Minibinder designs against a DUF86 domain-containing protein

The target is a DUF86 domain-containing protein from Rhizorhabdus wittichii.

Target sequence: MDDRKLAHELETIELLVARARETVGKHDRRSFAEDRDAVDATAYRLAMIGEHCKRLPPDLQERHPNLPWRQMVGLRNIVSHAYDEIDTGIIWSAATARLDEIGRMCRDEKRRLDPEGSREGGA

Starting binder sequence: EKTVAEAIDDFVRKLEEAANDEKAFASVVMQAAIYMAFNYVTPAEFEDLRRRLEALAPKVGEQNRPALDRLIDMLEVD

Modelled complex:
Amino acid sequence: MDDRKLAHELETIELLVARARETVGKHDRRSFAEDRDAVDATAYRLAMIGEHCKRLPPDLQERHPNLPWRQMVGLRNIVSHAYDEIDTGIIWSAATARLDEIGRMCRDEKRRLDPEGSREGGA
Amino acid sequence: EKTVAEAIDDFVRKLEEAANDEKAFASVVMQAAIYMAFNYVTPAEFEDLRRRLEALAPKVGEQNRPALDRLIDMLEVD
């Protein structure tokens, strides 16, 4: 995978993380459970994070051994099924646990790809 | 607020209840997969769910076995 394609995948994952966090951030657990569109969108975004993580190269994954790569990648084979009886607590728990850690991985790897841009942004 | 152990218990119970209901079973499989992928789950907890799903396998309808096998596979700890 060339660096431009890799940067695009990382940006896509980072955007999915940011949107999922924004959606849950507008709610508490009760209001989230009552907003079906928010629940469905968040479940979809979690599944798509897994889909895009599949495309990340193995050496990148090895740099972040604390993330559950097998489980995140495995989601793509499962998610094509119905959402109509989702336990909203399951989606809430998934979206409020470790998405920040995934977002941080994306930012670190993007910095690795473009250290000149990162230094300019930091300066 | 449900612990990981309590969530695993609930997934196993729901999958057993839905053993012959393809739509319900697939939904619980998806929810278990999402939960286990995005929560802080220990290797022992991954293994616990995986073993309990393997024990459940003889009880599930043939139409549900592929979904169960996909879930079992993703729970393997590297």
């Amino acid at each position: 995978m060339d660096d431009r394609k890799l940067a695009h995948e990382l940006e896509t994952i980072e955007l999915l993380v940011a949107r999922a966090r924004e959606t849950v951030g507008k709610h508490d657990r009760r209001s989230f459970a009552e907003d079906r569109d928010a629940v469905d969108a968040t479940a979809y975004r979690l599944a798509m994070i897994g889909e895009h993580c599949k495309r990340l190269p193995p050496d990148l994954q090895e740099r972040h051994p604390n993330l559950p790569w097998r489980q995140m990648v495995g989601l793509r084979n499962i998610v094509s099924h119905a959402y109509d009886e989702i336990d909203t607590g399951i989606i809430w728990s998934a979206a409020t646990a470790r998405l920040d850690e995934i977002g941080r991985m994306c930012r670190d790897e993007k910095r690795r790809l473009d250290p000149e841009g990162s230094r300019e942004g930091g300066a | 607020e449900k612990t990981v152990a309590e969530a695993i218990d609930d997934f196993v119970r729901k999958l057993e209840e839905a053993a012959n209901d393809e739509k319900a079973f697939a939904s619980v499989v998806m929810q278990a997969a999402i939960y286990m992928a995005f929560n802080y789950v220990t290797p022992a907890e991954f293994e616990d769910l995986r073993r309990r799903l393997e024990a459940l396998a003889p009880k599930v309808g043939e139409q549900n076995r592929p979904a169960l096998d996909r879930l079992i596979d993703m729970l393997e700890v590297d």

Every structure and outcome here is a computational prediction, and nothing has been measured.

Design 1. The binder substitutions are F46E + D78A. F46, in helix 3, packs against target Q71, and D78, at the binder's C-terminus, forms a salt bridge with target R70. The pair is computed to be unfavorable, so the starting sequence remains the incumbent. E46 hydrogen-bonds to Q71, but A78 has no lasting contact, and binder D73 also loses its bridge to target R70. Lost charge pairing and lost nonpolar packing are both plausible causes.

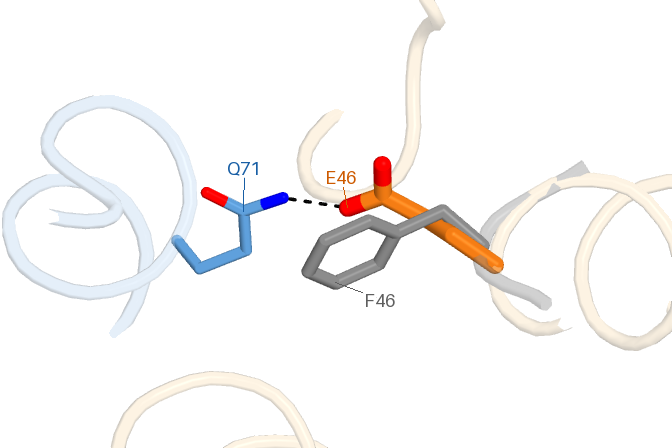
F46E beside target Q71, with the old side chain in gray, the new one in orange and target residues in blue. Each close-up shows one of several predicted models, with close polar atoms joined by dashes; only those that persist from model to model count as bonds in the text.

Design 2. K23R + M30I alters helix 2, where K23 pairs with target D84 and M30 lies against target V79, Y83 and I86. Predicted affinity is essentially unchanged, and the incumbent stays. R23 only grazes D84, and the shorter, branched I30 keeps only I86, suggesting that the lost contacts are dispensable.

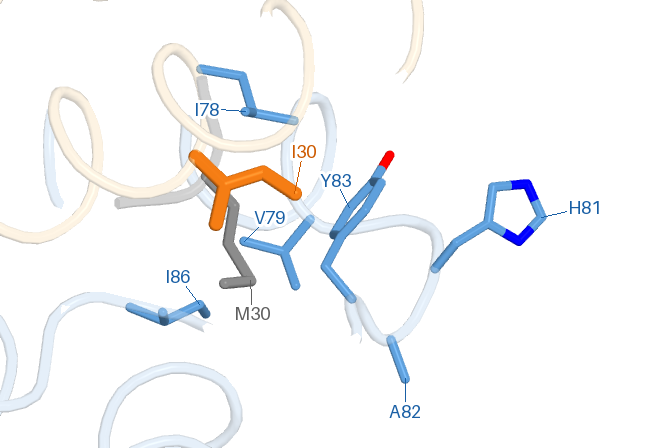
M30I with target I78, V79, H81, A82, Y83 and I86.

Design 3. In A33G + Y40H, the original A33 sits in helix 2 against target I78, while loop residue Y40 packs on target R98 and hydrogen-bonds to target E101. This design is superior by the score and becomes the incumbent. H40 preserves both interactions, G33 scarcely reaches target L75 and I78, and binder S27 now hydrogen-bonds to the backbone of target D84. Removing a methyl group may let the helix settle differently, but neither substitution can be credited alone.

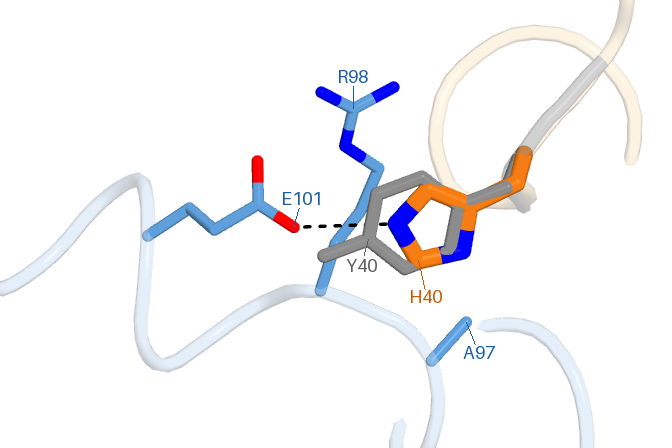
Y40H with target A97, R98 and E101.

Design 4. F38Y + N39K changes the end of helix 2 and the next loop. F38 is surrounded by target L46, I49, M72, L75, A94, L99 and I102, and N39 packs on and hydrogen-bonds to target S93. The result is computed to be neutral, and neither substitution is kept. K39 retains the S93 contacts. Y38 touches fewer pocket residues but hydrogen-bonds to the backbone of target L46, which may offset the cost of burying a hydroxyl.

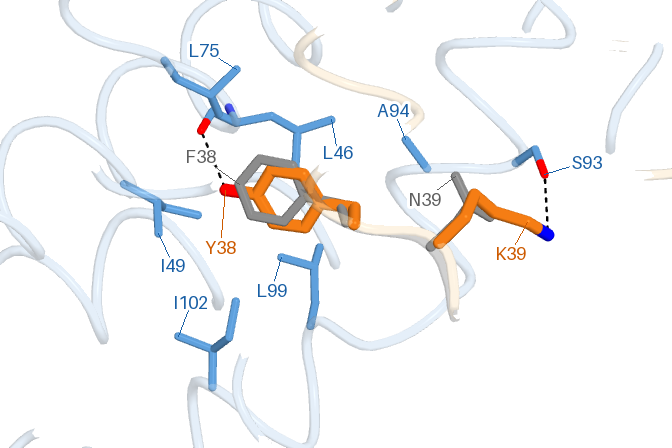
F38Y and N39K with target L46, I49, L75, S93, A94, L99 and I102.

Design 5. K23E + L71F replaces a lysine resting on target D84 and a helix 4 leucine resting on target I78. There is no predicted gain or loss, so the incumbent holds. F71 still packs on I78, and E23 puts a negative charge near D84. The tolerance of this reversal suggests that charge at binder position 23 matters little.

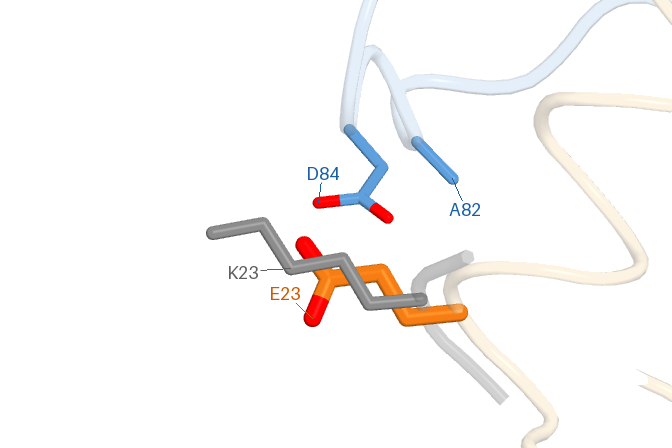
K23E with target A82 and D84.

Design 6. Two phenylalanines change in F11Y + F46H: F11, in helix 1, packs on target I90, and F46 on target Q71. The pair is expected to reduce affinity sharply and is dropped. Both new rings keep their partners, although binder S27 loses its hold on target D84. Added polarity at packing positions may be costly, but the contacts do not explain so large an effect.

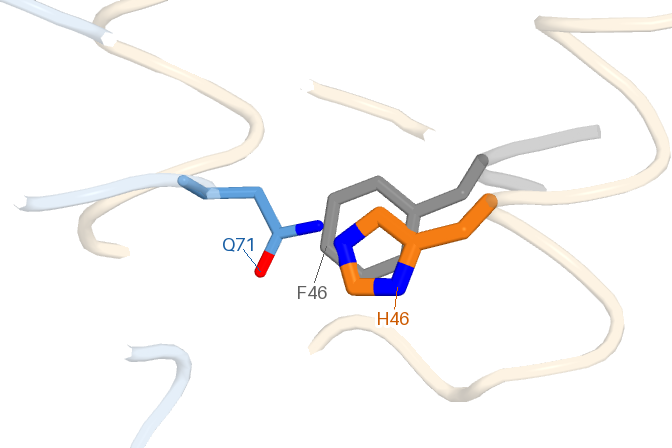
F46H beside target Q71.

Design 7. F46I + M74R again changes the neighbor of target Q71, along with a helix 4 methionine that packs on target Q71, G74, L75 and I78 and hydrogen-bonds to Q71 through its backbone. The design is inferior by the score and is set aside. I46 hardly reaches Q71. R74 keeps the backbone bond, packs on target V73 and L75, and hydrogen-bonds to the G74 backbone. A charge on this largely nonpolar patch, or looser packing at binder position 46, could account for the loss.

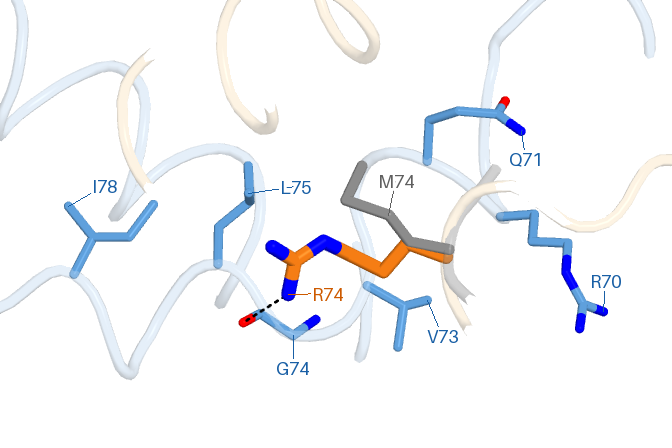
M74R with target R70, Q71, V73, G74, L75 and I78.

Design 8. The substitutions are I34L + R70Y. I34, in helix 2, touches target L46, and binder R70, in helix 4, packs on target N77 and hydrogen-bonds to its backbone. The design ties with the incumbent by the score and is not adopted. L34 additionally reaches target L75, while Y70 lies across target G74, N77 and I78, hydrogen-bonding to N77 and the G74 backbone. These extra contacts bring no net predicted benefit.

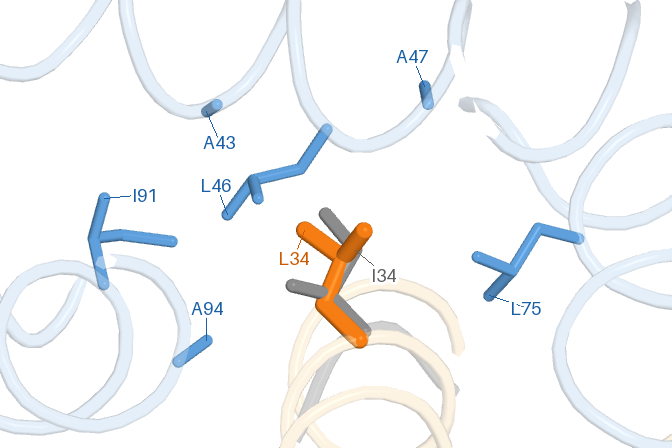
I34L with target A43, L46, A47, L75, I91 and A94.

Design 9. A7V + M74V combines a helix 1 alanine that has no consistent target contact with the methionine spanning target Q71, G74, L75 and I78. The pair is computed to be favorable, and both substitutions enter the incumbent. V7 just brushes target I90. V74 keeps the backbone bond to Q71 but packs only on G74. A compact side chain may fit better against this glycine, or V7 may improve the binder's own packing; the contacts do not settle it.

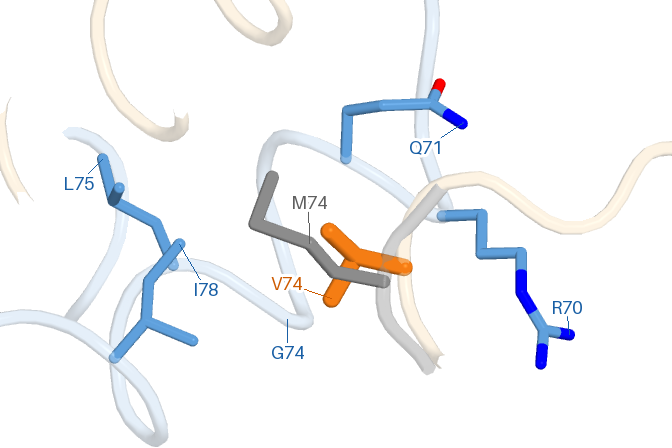
M74V with target R70, Q71, G74, L75 and I78.

Design 10. N39V + F46L replaces the asparagine hydrogen-bonded to target S93 and the phenylalanine on target Q71. A predicted gain follows, making this the incumbent. V39 gives up the hydrogen bond but packs on target S93 and A94, and binder L46 maintains the Q71 contact. Valine may extend the nonpolar surface beside binder F38, and leucine may reach Q71 better than isoleucine does, though their contributions cannot be separated.

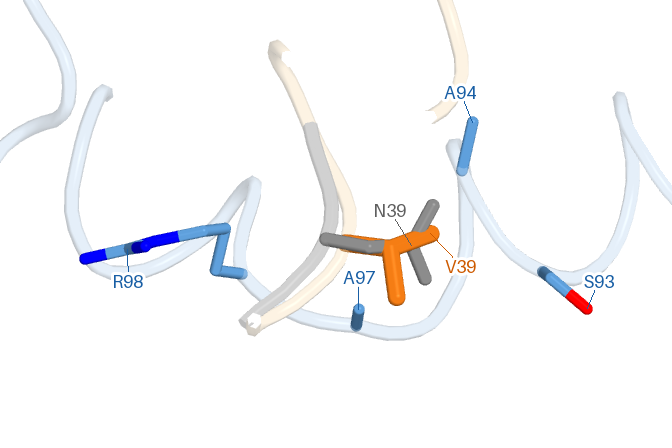
N39V with target S93, A94, A97 and R98.

Design 11. With F11L + R70N, the binder residues facing target I90 and N77 both become smaller. No change in affinity is expected, and the incumbent stands. L11 still packs on I90, now joined by binder V7 and Q31, and N70 reproduces the arginine's packing and backbone hydrogen bond at N77. Neither the ring nor the positive charge appears necessary.

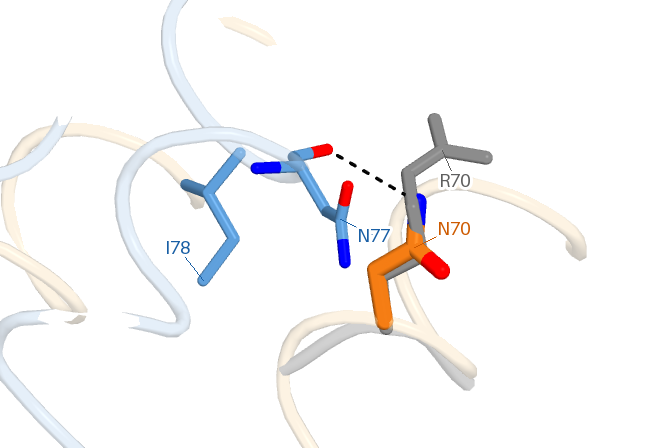
R70N with target N77 and I78.

Design 12. A26G + R70N changes a helix 2 alanine with no stable target partner, plus the arginine on target N77. The pair is computed to be neutral and is not retained. G26 only skims target S80, and N70 again holds N77, so little changes at the interface.

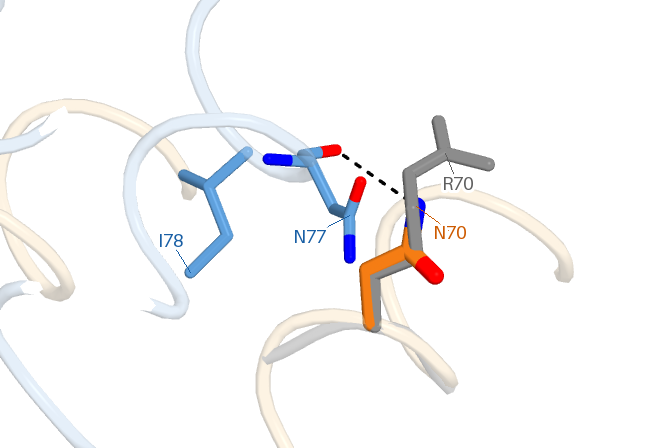
R70N beside target N77 and I78.

Design 13. K14R + R70N involves the helix 1 lysine that forms a salt bridge with target D87, and again the arginine on target N77. The score is level with that of the incumbent, which stays. N70 behaves as before. R14 trades the bridge for a hydrogen bond to the backbone of target E85, which binder Q31 also picks up, perhaps in compensation.

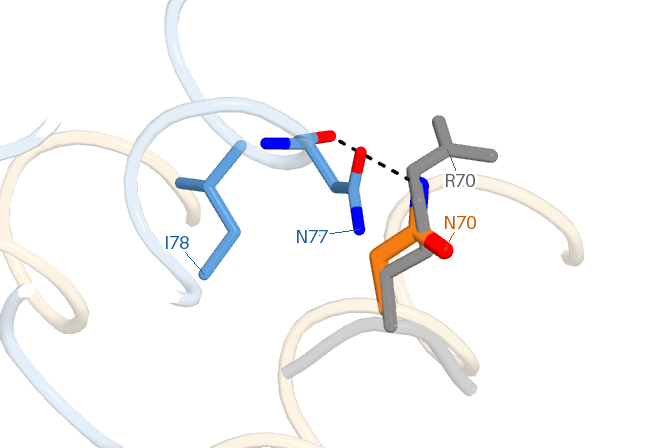
R70N and neighboring target residues N77 and I78.

Design 14. R70N + E76R alters the contact with target N77 and a glutamate in the binder's tail that packs and forms a salt bridge with target R70. Predicted affinity holds steady, and the incumbent is kept. N70 now also touches target I78. R76 still packs on target R70 despite the like charge, possibly because the acidic binder residues D73 and D78 remain nearby.

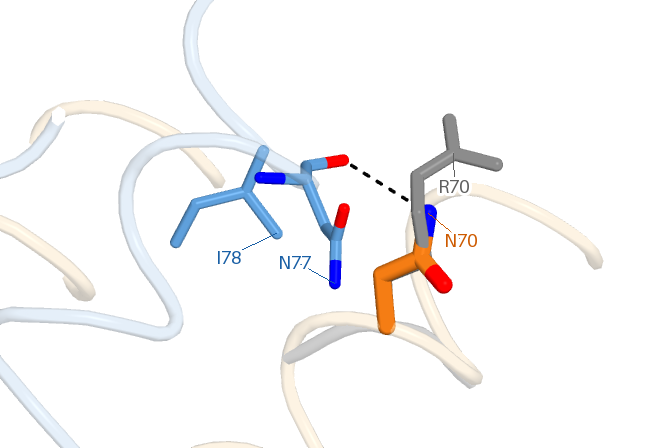
R70N shown against target N77 and I78.

Design 15. In F38V + V74Y, F38 starts in the pocket of target L46, I49, L75, A94, L99 and I102, and V74 against target G74. The predicted loss is large, and the design is discarded. V38 packs only on A94, with a backbone hydrogen bond to target R98. Y74 spreads over target Q71, G74, L75 and I78. The vacated pocket is the likeliest cause, although the bulky tyrosine may contribute.

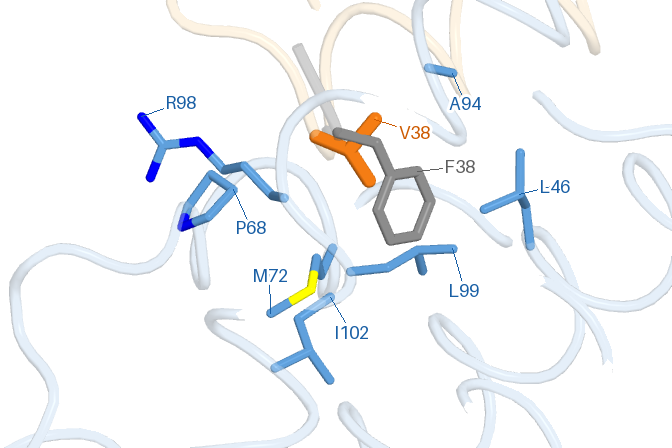
F38V with target L46, P68, M72, A94, R98, L99 and I102.

Design 16. F38R + L46Y changes the pocket phenylalanine and the binder leucine on target Q71. The pair is computed to be strongly unfavorable and goes no further. The model cannot place the binder reliably, so no new contacts can be assigned. Burying a charge among aliphatic side chains is a probable cause, though Y46 may share the responsibility.

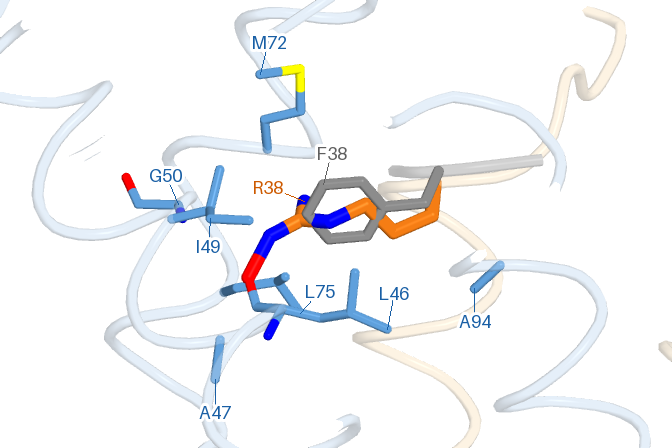
F38R with target L46, A47, I49, G50, M72, L75 and A94.

Design 17. M30Y + A37V enlarges two helix 2 residues: M30, on target V79 and Y83, and A37, against target Q71, M72 and L75. This is far inferior by the score, leaving the incumbent in place. V37 keeps the same neighbors, while Y30 shifts to target A47, I78 and S80 and hydrogen-bonds to the A43 backbone. Binder S27 and I34 lose contacts with target D84 and I91, respectively, suggesting that added bulk at one or both sites displaces the helix.

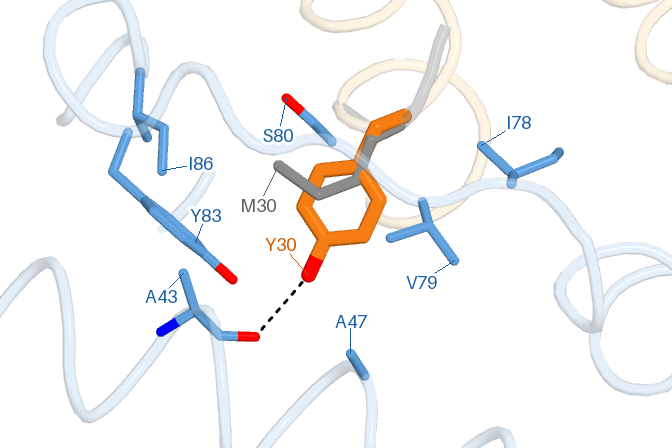
M30Y with target A43, A47, I78, V79, S80, Y83 and I86.

Design 18. H40Y + E76R restores tyrosine where histidine contacts target R98 and E101, and replaces the glutamate paired with target R70. Affinity is expected to stay about the same, so the incumbent remains. Y40 keeps both contacts and adds target A97, while R76 again packs on target R70. Since E76R also appears in the neutral design 14, histidine and tyrosine seem roughly interchangeable here.

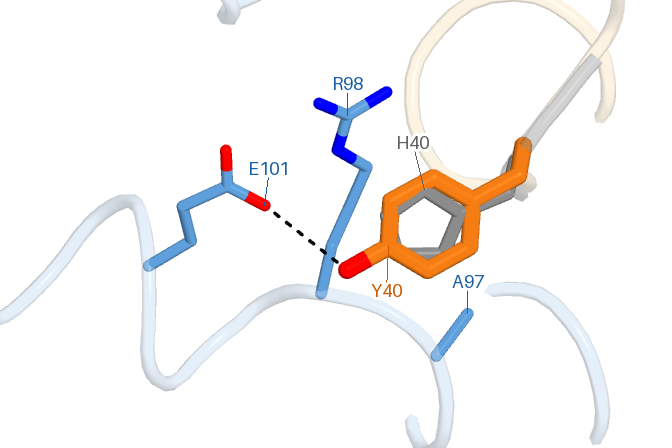
H40Y with target A97, R98 and E101.

Design 19. F11I + F38A replaces the ring on target I90 and the ring in the nonpolar pocket. The pair is expected to reduce affinity greatly and is not carried forward. I11 has no persistent target contact, and A38 touches only target A94. As in design 15, an empty pocket is the leading explanation, though the lost I90 contact may add to it.

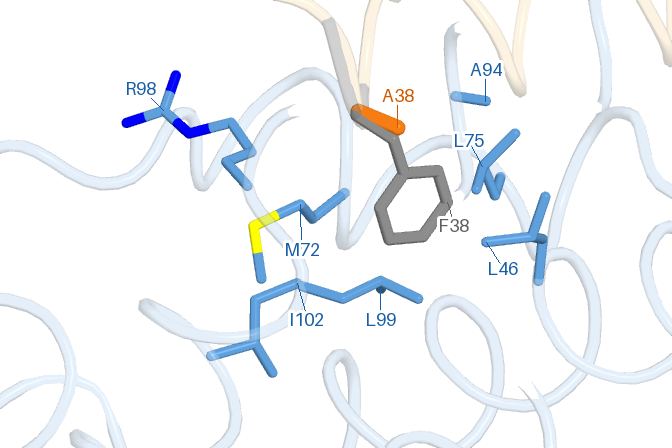
F38A with target L46, M72, L75, A94, R98, L99 and I102.

The best overall is design 10, which carries A7V + A33G + N39V + Y40H + F46L + M74V. It is far superior to the start by the score, and its interface is predicted with confidence.

Final binder sequence: EKTVAEVIDDFVRKLEEAANDEKAFASVVMQAGIYMAFVHVTPAELEDLRRRLEALAPKVGEQNRPALDRLIDVLEVD

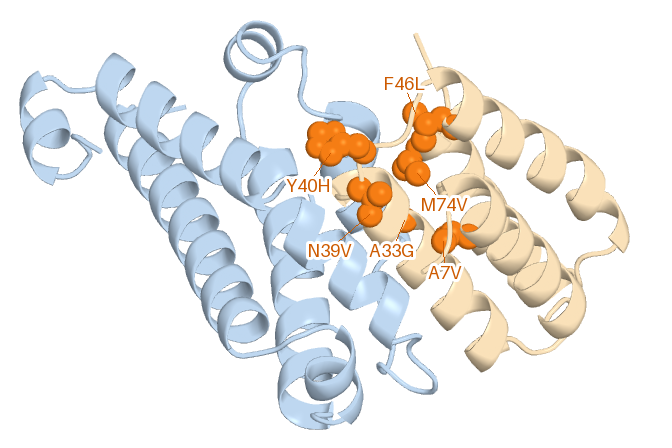
The final complex, with the target in pale blue, the binder in pale orange and side chains that differ from the start as orange spheres.

The predictions favor, above all, an aromatic residue at binder position 38, filling the pocket of target L46, I49, L75, A94, L99 and I102. Phenylalanine and tyrosine both serve, whereas every design with valine, alanine or arginine there shows a large predicted loss. Along the same binder helix, they favor methionine or isoleucine at 30, glycine at 33, isoleucine or leucine at 34 and alanine at 37. Enlarging 30 and 37 together is best avoided.

Around this core, the favored binder has valine at 39 against target S93 and A94, histidine or tyrosine at 40 to reach target E101, and phenylalanine or leucine at 11 on target I90. It places leucine at 46 on target Q71 and valine at 74 on target G74. Glutamate, histidine, isoleucine or tyrosine at 46, and arginine or tyrosine at 74, appear only in designs with predicted losses. Because all substitutions come in pairs, these individual preferences remain inferences.

The polar edge is more permissive. Binder position 70 accepts arginine, asparagine or tyrosine, each hydrogen-bonding to target N77, and charge reversals at binder 23 and 76 are tolerated. Keeping binder D73 and D78 opposite target R70 is prudent, but the predictions give priority to a filled pocket and closely fitting nonpolar side chains around it.